Biochemist: The target is a transferase hexapeptide (six repeat-containing) protein from Plantibacter, or possibly one domain of it: MARVYEEIEGRTGEVERYRHHPNGKGMVAARALIDPSAFIERTTFVEADADIRANAWIGAGTWIDRSAVIGEGAFIGANVHIGERCVIGRGARVGSDARLGADVQVAHGASVDRDARVADRTVVGSERPVMTEPTVRQTNRAPRRPRANGTDRFGKAA

The starting minibinder is: MRIEVEDGKLTVFMKALNEEAYEIYVAMLKNMAKDFGPNAKIEIFRGEDGEAVMVVELPDLSEEEKDELAVELLREYGWRYRKVTRYFEELARR

Modelled complex:
Amino acid sequence: MARVYEEIEGRTGEVERYRHHPNGKGMVAARALIDPSAFIERTTFVEADADIRANAWIGAGTWIDRSAVIGEGAFIGANVHIGERCVIGRGARVGSDARLGADVQVAHGASVDRDARVADRTVVGSERPVMTEPTVRQTNRAPRRPRANGTDRFGKAA
Amino acid sequence: MRIEVEDGKLTVFMKALNEEAYEIYVAMLKNMAKDFGPNAKIEIFRGEDGEAVMVVELPDLSEEEKDELAVELLREYGWRYRKVTRYFEELARR
Repeated sequence: MARVYEEIEGRTGEVERYRHHPNGKGMVAARALIDPSAFIERTTFVEADADIRANAWIGAGTWIDRSAVIGEGAFIGANVHIGERCVIGRGARVGSDARLGADVQVAHGASVDRDARVADRTVVGSERPVMTEPTVRQTNRAPRRPRANGTDRFGKAA
Repeated sequence: MRIEVEDGKLTVFMKALNEEAYEIYVAMLKNMAKDFGPNAKIEIFRGEDGEAVMVVELPDLSEEEKDELAVELLREYGWRYRKVTRYFEELARR
């Protein structure tokens, strides 16, 4: 005899309207701020008040929660969960299947490994801090991960 | 969204109004599947009514633990399911 559990109405309470983002067809909340150049693949959802900056790349099946910020040129893989109010720095990379809790900060250029589980309020550091030299040098040879999750189909740097 | 618990397994059903919804629900089920322990046996398929279905065998959990898991999954994912479903219901009404 099966025990049956069904959705409990009223627990979510919130009604949000979504639209397809032209570049990639991902579903984005009407109140989200999405740069037109950002790529957001099908089956991904971006919640209200999220801020997706120029040239960000977001893979399929990913969920970007409320008020998260995805920095310019950041790469988010497939099946990732980015918690509420996370800040993903410029050029940062989040590997496929990673789960970031609420209020996580990923430094500019830092990487979160595939399948990682990052606790709430964690700071993931940068491997290349800018300390005493104001010269900004941006390489166009960013390392490419082997194609196992998501694709590097759009190589435009921030 | 509906979850059935029976004889060592937990089954999640997500009724899809169309092919796009189905694809989104399969992605949600795959995401959900990553949270189960290493001994879980998981199968995702399309049901008779076009539902996205996930069957999870959970040999390490008691029946009470499976019941608690079902409630937790509904709490964590039910609102996402509802938001997606509402979007497609609205789209269908034009």

Structural biologist: All structures here are computed, and each effect on binding comes from calculation rather than experiment.

Biochemist: What happens with Val71 to Glu and Trp79 to Glu, in the binder's second helix?

Structural biologist: Predicted binding is essentially unchanged. Glu71 lies against target Tyr5, as valine does. Position 79 gives up target Trp63, but binder Val84 picks it up, perhaps compensating. The starting design remains the reference, our best so far.

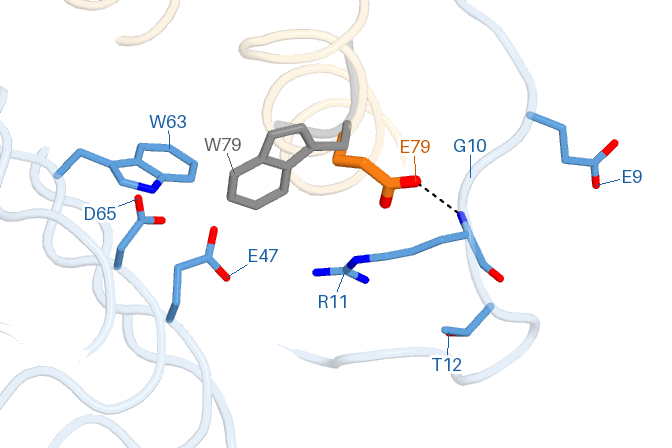
Trp79 to Glu near target Arg11 and Trp63, with the old side chain gray, the new one orange and target residues blue. Dashes in these pictures mark polar contacts in a single prediction; the text counts only contacts that most of the models share.

Biochemist: And Arg80 to Gln, next door?

Structural biologist: This mutant is expected to be a weaker binder. Arg80 rests on target Trp63 and hydrogen-bonds to His81. With glutamine the complex cannot be modelled confidently, suggesting that arginine's reach and flat, charged tip matter here.

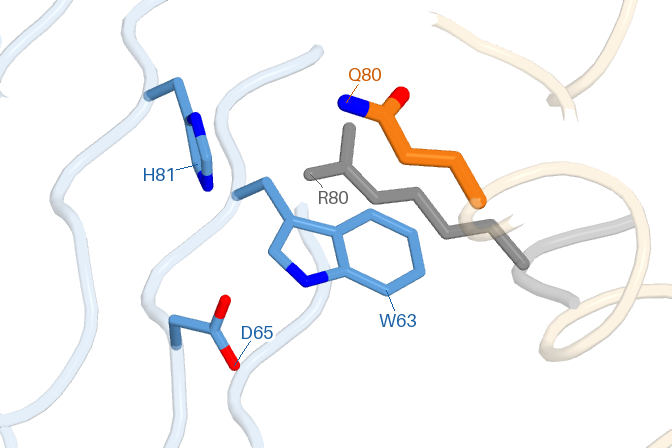
Arg80 to Gln, with target Trp63, Asp65 and His81.

Biochemist: What about Met28 to Asp in the first helix, with Tyr77 to Trp in the second?

Structural biologist: The pair is predicted to impair binding, and no reliable arrangement emerges. In the reference, Met28 contacts target Trp63, while Tyr77 only grazes Arg99. Aspartate may be a poor partner for that ring, but either replacement could be responsible.

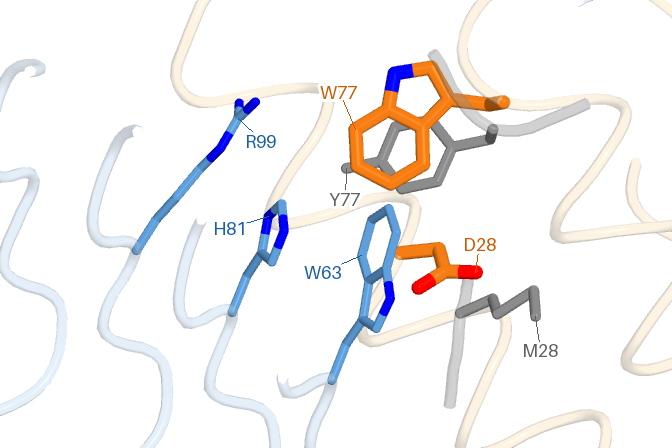
Tyr77 to Trp and Met28 to Asp, with target Trp63, His81 and Arg99.

Biochemist: Ile3 to Arg in the first strand, with Arg75 to Asn in the second helix?

Structural biologist: Predicted binding is reduced, and the binder's placement becomes uncertain. Ile3 pairs backbone to backbone with target Tyr5; Arg75 has no lasting target contact. Arginine could make the same backbone bond, so the contacts don't explain the loss.

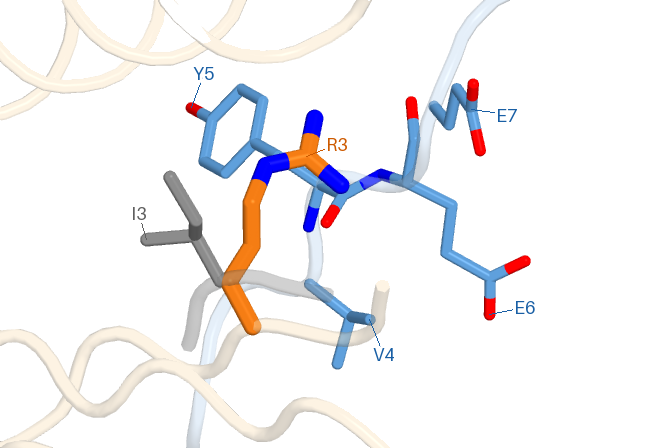
Ile3 to Arg, laid onto the earlier design's pose, with target Val4 through Glu7.

Biochemist: How do Glu20 to Pro and Met28 to Leu fare, both in the first helix?

Structural biologist: A weaker binder is expected, again without a trustworthy model of the complex. Proline cannot reproduce Glu20's side-chain hydrogen bond to target His20, and branched leucine may fit Trp63 less well than methionine. Their effects can't be separated.

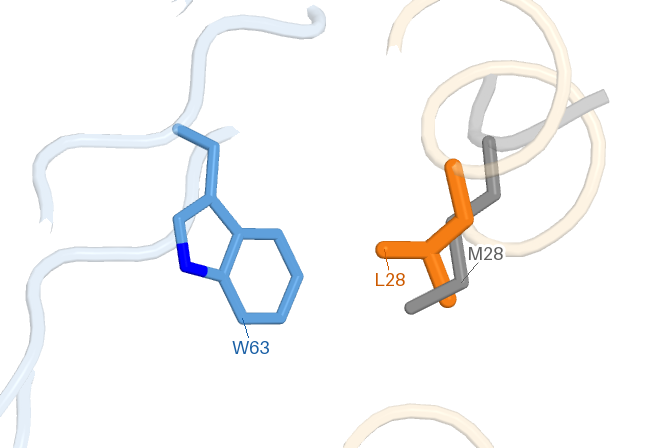
Met28 to Leu, with target Trp63.

Biochemist: Asn31 to Met in the first helix, with Lys66 to Leu in the second?

Structural biologist: Predicted binding is improved, making this the new reference. Asn31's hydrogen bonds to target Arg99 give way to Met31 packing against Asn79 and His81, with a backbone bond to Asn79. Position 66 has no steady target contact either way. Binder Asp35 gains a salt bridge to target Arg117, though binder Met28 leaves Trp63. Methionine's added packing plausibly helps, but isn't tested alone.

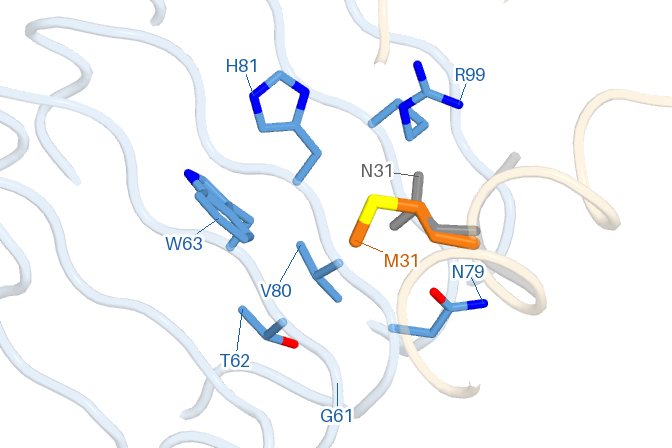
Asn31 to Met, with target Asn79, His81 and Arg99.

Biochemist: Val26 to Leu in the first helix, plus Val71 to Arg?

Structural biologist: These are predicted to improve binding, and both carry forward. Arg71 keeps valine's contact with target Tyr5, and position 26 still makes no steady contact. Binder Met28 regains target Trp63, while the bridge to Arg117 disappears. These shifts offer no clear explanation.

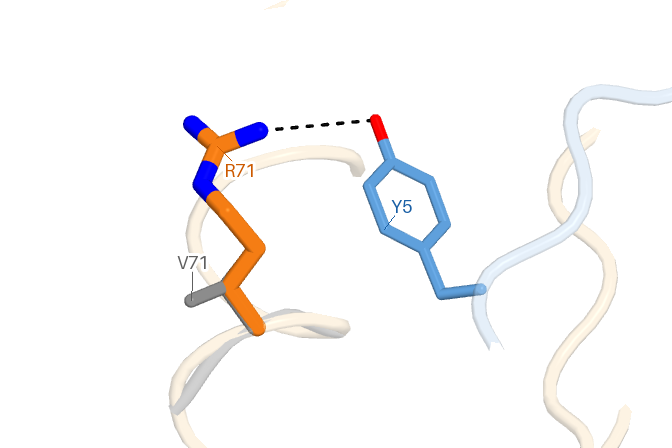
Val71 to Arg beside target Tyr5, with the old binder laid onto the new pose.

Biochemist: What of Glu4 to Val in the first strand, with Lys34 to Ile in the first helix?

Structural biologist: That mutant is expected to be a much weaker binder, and it cannot be placed with confidence. Glu4 merely brushes the target, whereas Lys34 forms salt bridges with target Asp97 and Asp115. Removing the positive charge from this acidic patch is the likelier cause.

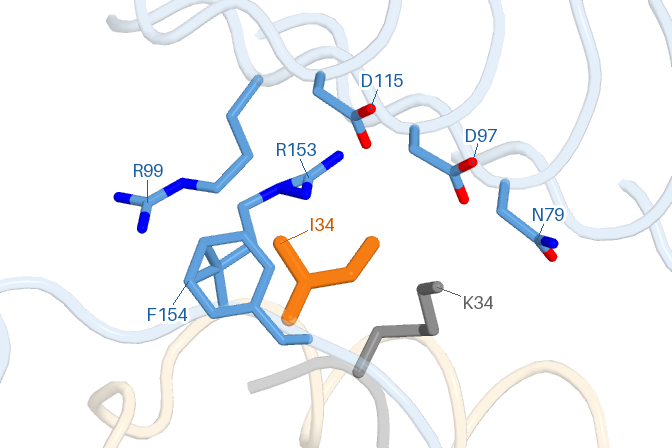
Lys34 to Ile, with target Asp97, Arg99 and Asp115.

Biochemist: Ile24 to Thr in the first helix, and Tyr87 to Phe in the second?

Structural biologist: A stronger binder is expected, so this becomes the reference. The smaller Thr24 keeps target Phe45 but loses Thr43. Phe87 retains target Tyr18 and Met27 and adds Arg19 and His20. Without its hydroxyl the ring may settle more snugly, although either replacement could account for the gain.

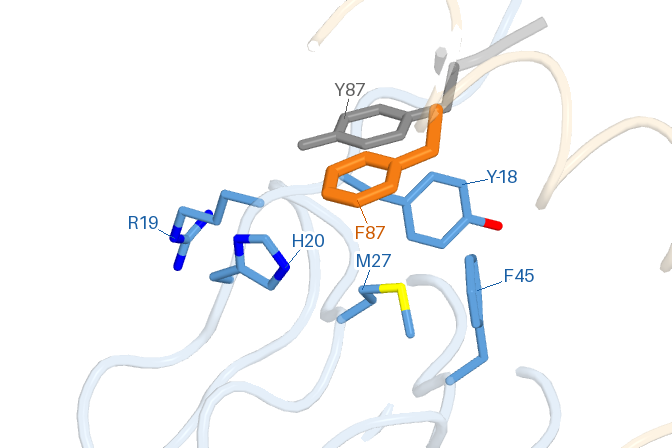
Tyr87 to Phe, with target Tyr18, Arg19, His20 and Met27.

Biochemist: Met31 to Ser, with Lys83 to Arg in the second helix?

Structural biologist: Predicted binding is reduced. Ser31 trades packing on target Asn79 and His81 for hydrogen bonds to His81 and Arg99. Arg83 keeps the salt bridge to target Glu47 and adds a bond to Tyr18, still close to the like-charged Arg66. Binder Arg80 loses its bond to His81. The new polar contacts apparently don't repay these losses.

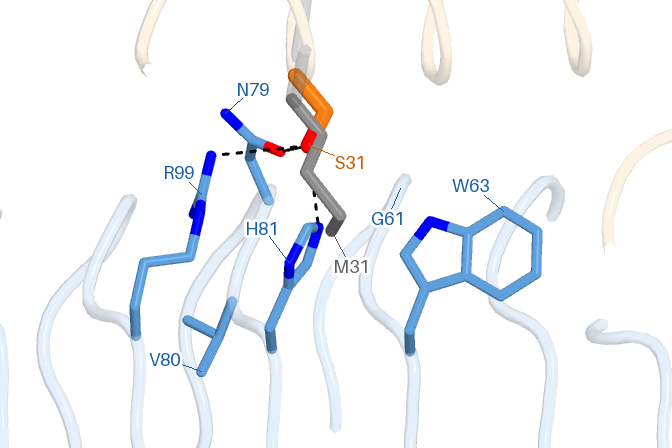
Met31 to Ser, with target Asn79, His81 and Arg99.

Biochemist: Asp35 to Tyr in the first helix, together with Phe87 to Val?

Structural biologist: Together they are predicted to impair binding. Tyr35 lies against target Arg99 but cannot replace aspartate's salt bridge to it. The small Val87 reaches only target Tyr18 and Met27. Binder Lys34 also loses its bridge to Asp97, and Arg80 its bond to His81. Lost charge pairing and reduced packing could both contribute.

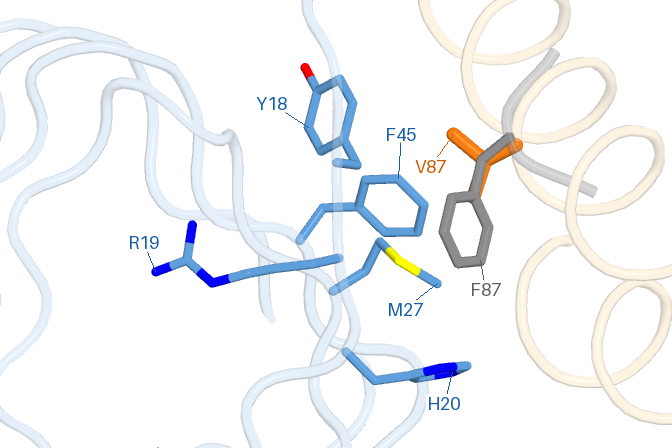
Phe87 to Val, with target Tyr18, Arg19, His20 and Met27.

Biochemist: What does Trp79 to Glu do on its own?

Structural biologist: It is predicted to improve binding and joins the reference. Here Trp79 only skims target Glu47, and Glu79 makes no steady contact, so no new interaction explains the gain. The earlier neutral result came in a different background, alongside Glu71.

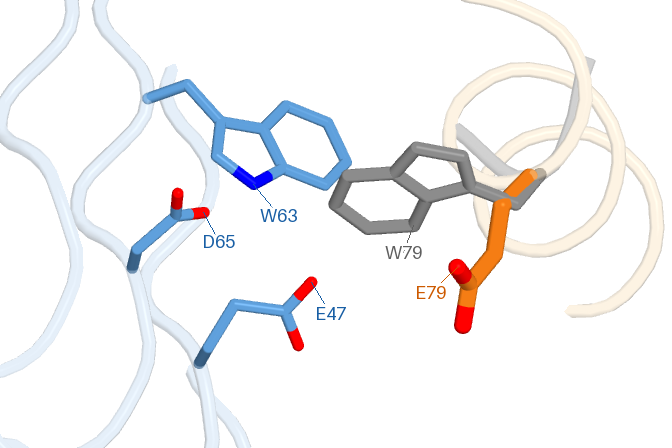
Trp79 to Glu, with target Glu47, Trp63 and Asp65.

Biochemist: Arg2 to Trp and Glu4 to Gln, in the first strand?

Structural biologist: Predicted binding is about the same, so the reference stands. Trp2 covers target Val4 and Glu6 as arginine does, and Gln4 settles against target Ala2. Strand pairing relies on the backbone, which may explain the tolerance.

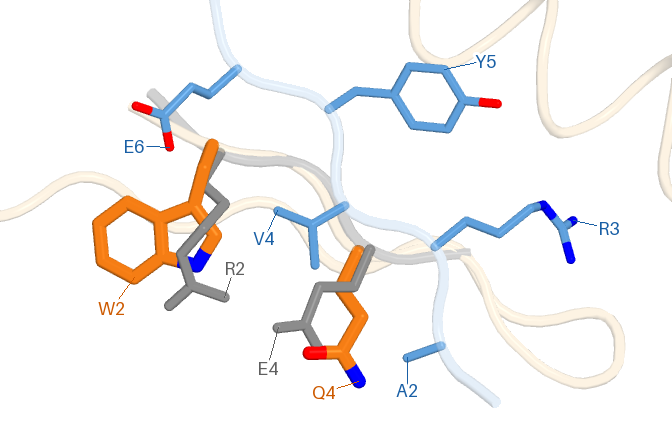
Arg2 to Trp and Glu4 to Gln, with target Ala2 through Glu6.

Biochemist: Lys30 to Tyr, in the first helix?

Structural biologist: No real change in binding is predicted, and lysine stays. Both side chains just graze target Asn79, so the ring seems to find little to grip.

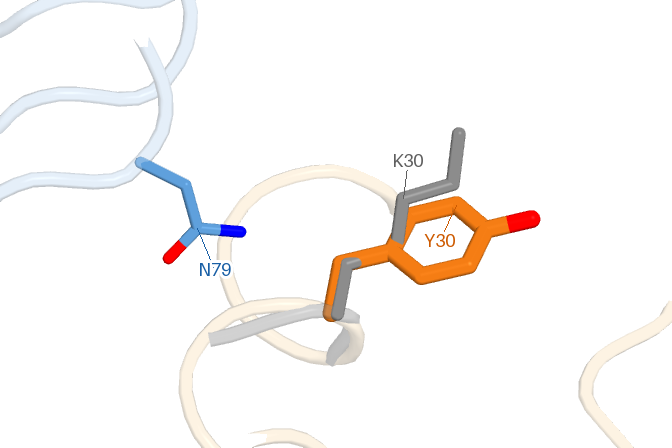
Lys30 to Tyr, with target Asn79.

Biochemist: And Glu20 to Trp?

Structural biologist: Predicted binding is reduced. Tryptophan lies against target Lys25 and Arg42 and bonds to Arg42's backbone, but glutamate's hydrogen bond to His20 is gone. That bond, or a negative charge near those basic residues, seems more valuable than bulk.

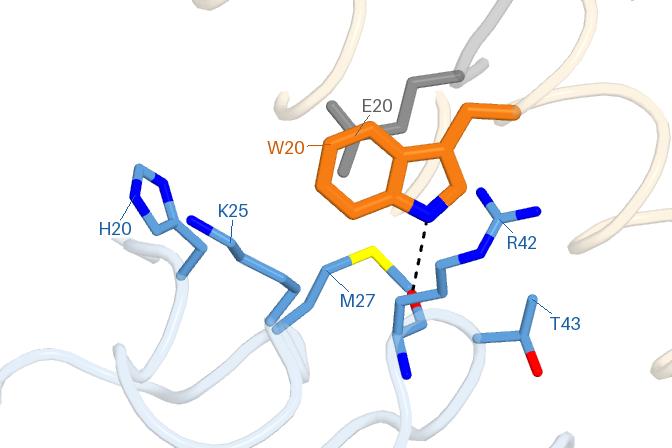
Glu20 to Trp, with target His20, Lys25 and Arg42.

Biochemist: What about Glu20 to Thr with Lys83 to Gln?

Structural biologist: This mutant is expected to be a far weaker binder. Thr20 loses target His20 and finds no steady partner. Gln83 contacts target Val15, Glu16 and Tyr18, but forfeits lysine's salt bridge to Glu47. Binder Arg80 now bridges to target Glu47 and Asp65, apparently without compensating. Both replacements may contribute.

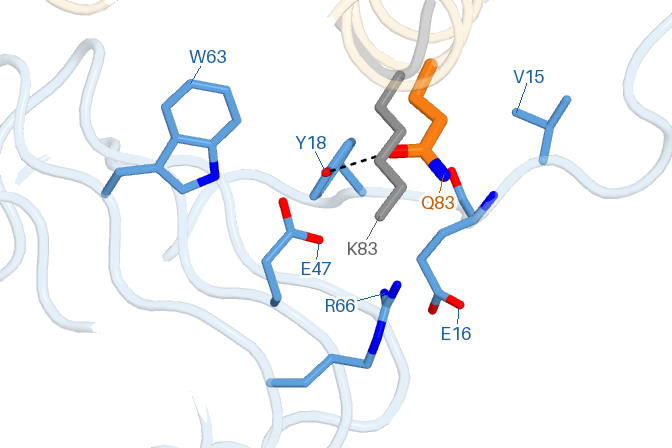
Lys83 to Gln, with target Val15, Glu16, Tyr18 and Glu47.

Biochemist: Which design comes out best overall?

Structural biologist: The one carrying Thr24, Leu26, Met31, Leu66, Arg71, Glu79 and Phe87. It has a confidently modelled interface and is expected to be a far stronger binder than the start: MRIEVEDGKLTVFMKALNEEAYETYLAMLKMMAKDFGPNAKIEIFRGEDGEAVMVVELPDLSEEELDELARELLREYGERYRKVTRFFEELARR

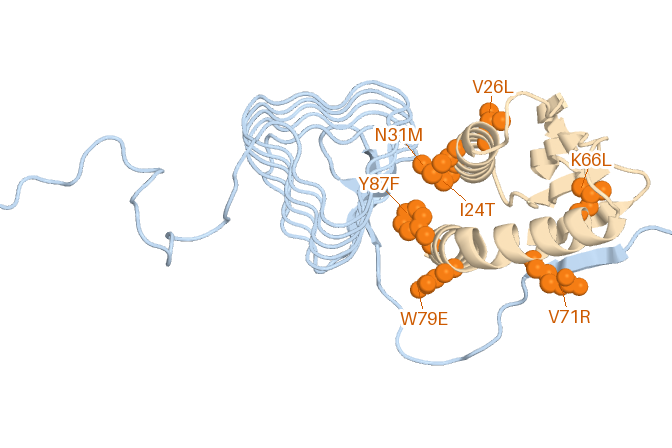
The final complex, with the target pale blue, the binder pale orange and side chains that differ from the start as orange spheres.

Biochemist: So what does this target want from a binder?

Structural biologist: The predictions favor a strand whose residues 1, 3 and 5 pair with the backbone of target Glu7, Tyr5 and Arg3, while the second helix covers Tyr5 and offers Glu63 and Asp67 to Arg3.

They also favor matched polar partners: binder Glu20 for target His20, Glu23 for Arg42, Lys34 for Asp97 and Asp115, Asp35 for Arg99 and Arg117, Arg80 for Trp63 and His81, and Lys83 for Glu47. For packing, they favor binder Met31 against target Asn79, and Phe87 across Tyr18, His20 and Met27. Binder position 79 needs no aromatic ring.

Avoid stripping the charge from binder positions 20 and 80 and, probably, 34, 35 and 83. Shrinking Met31 or Phe87, or replacing Met28 or Ile3, also looks risky, though that evidence comes only from paired replacements.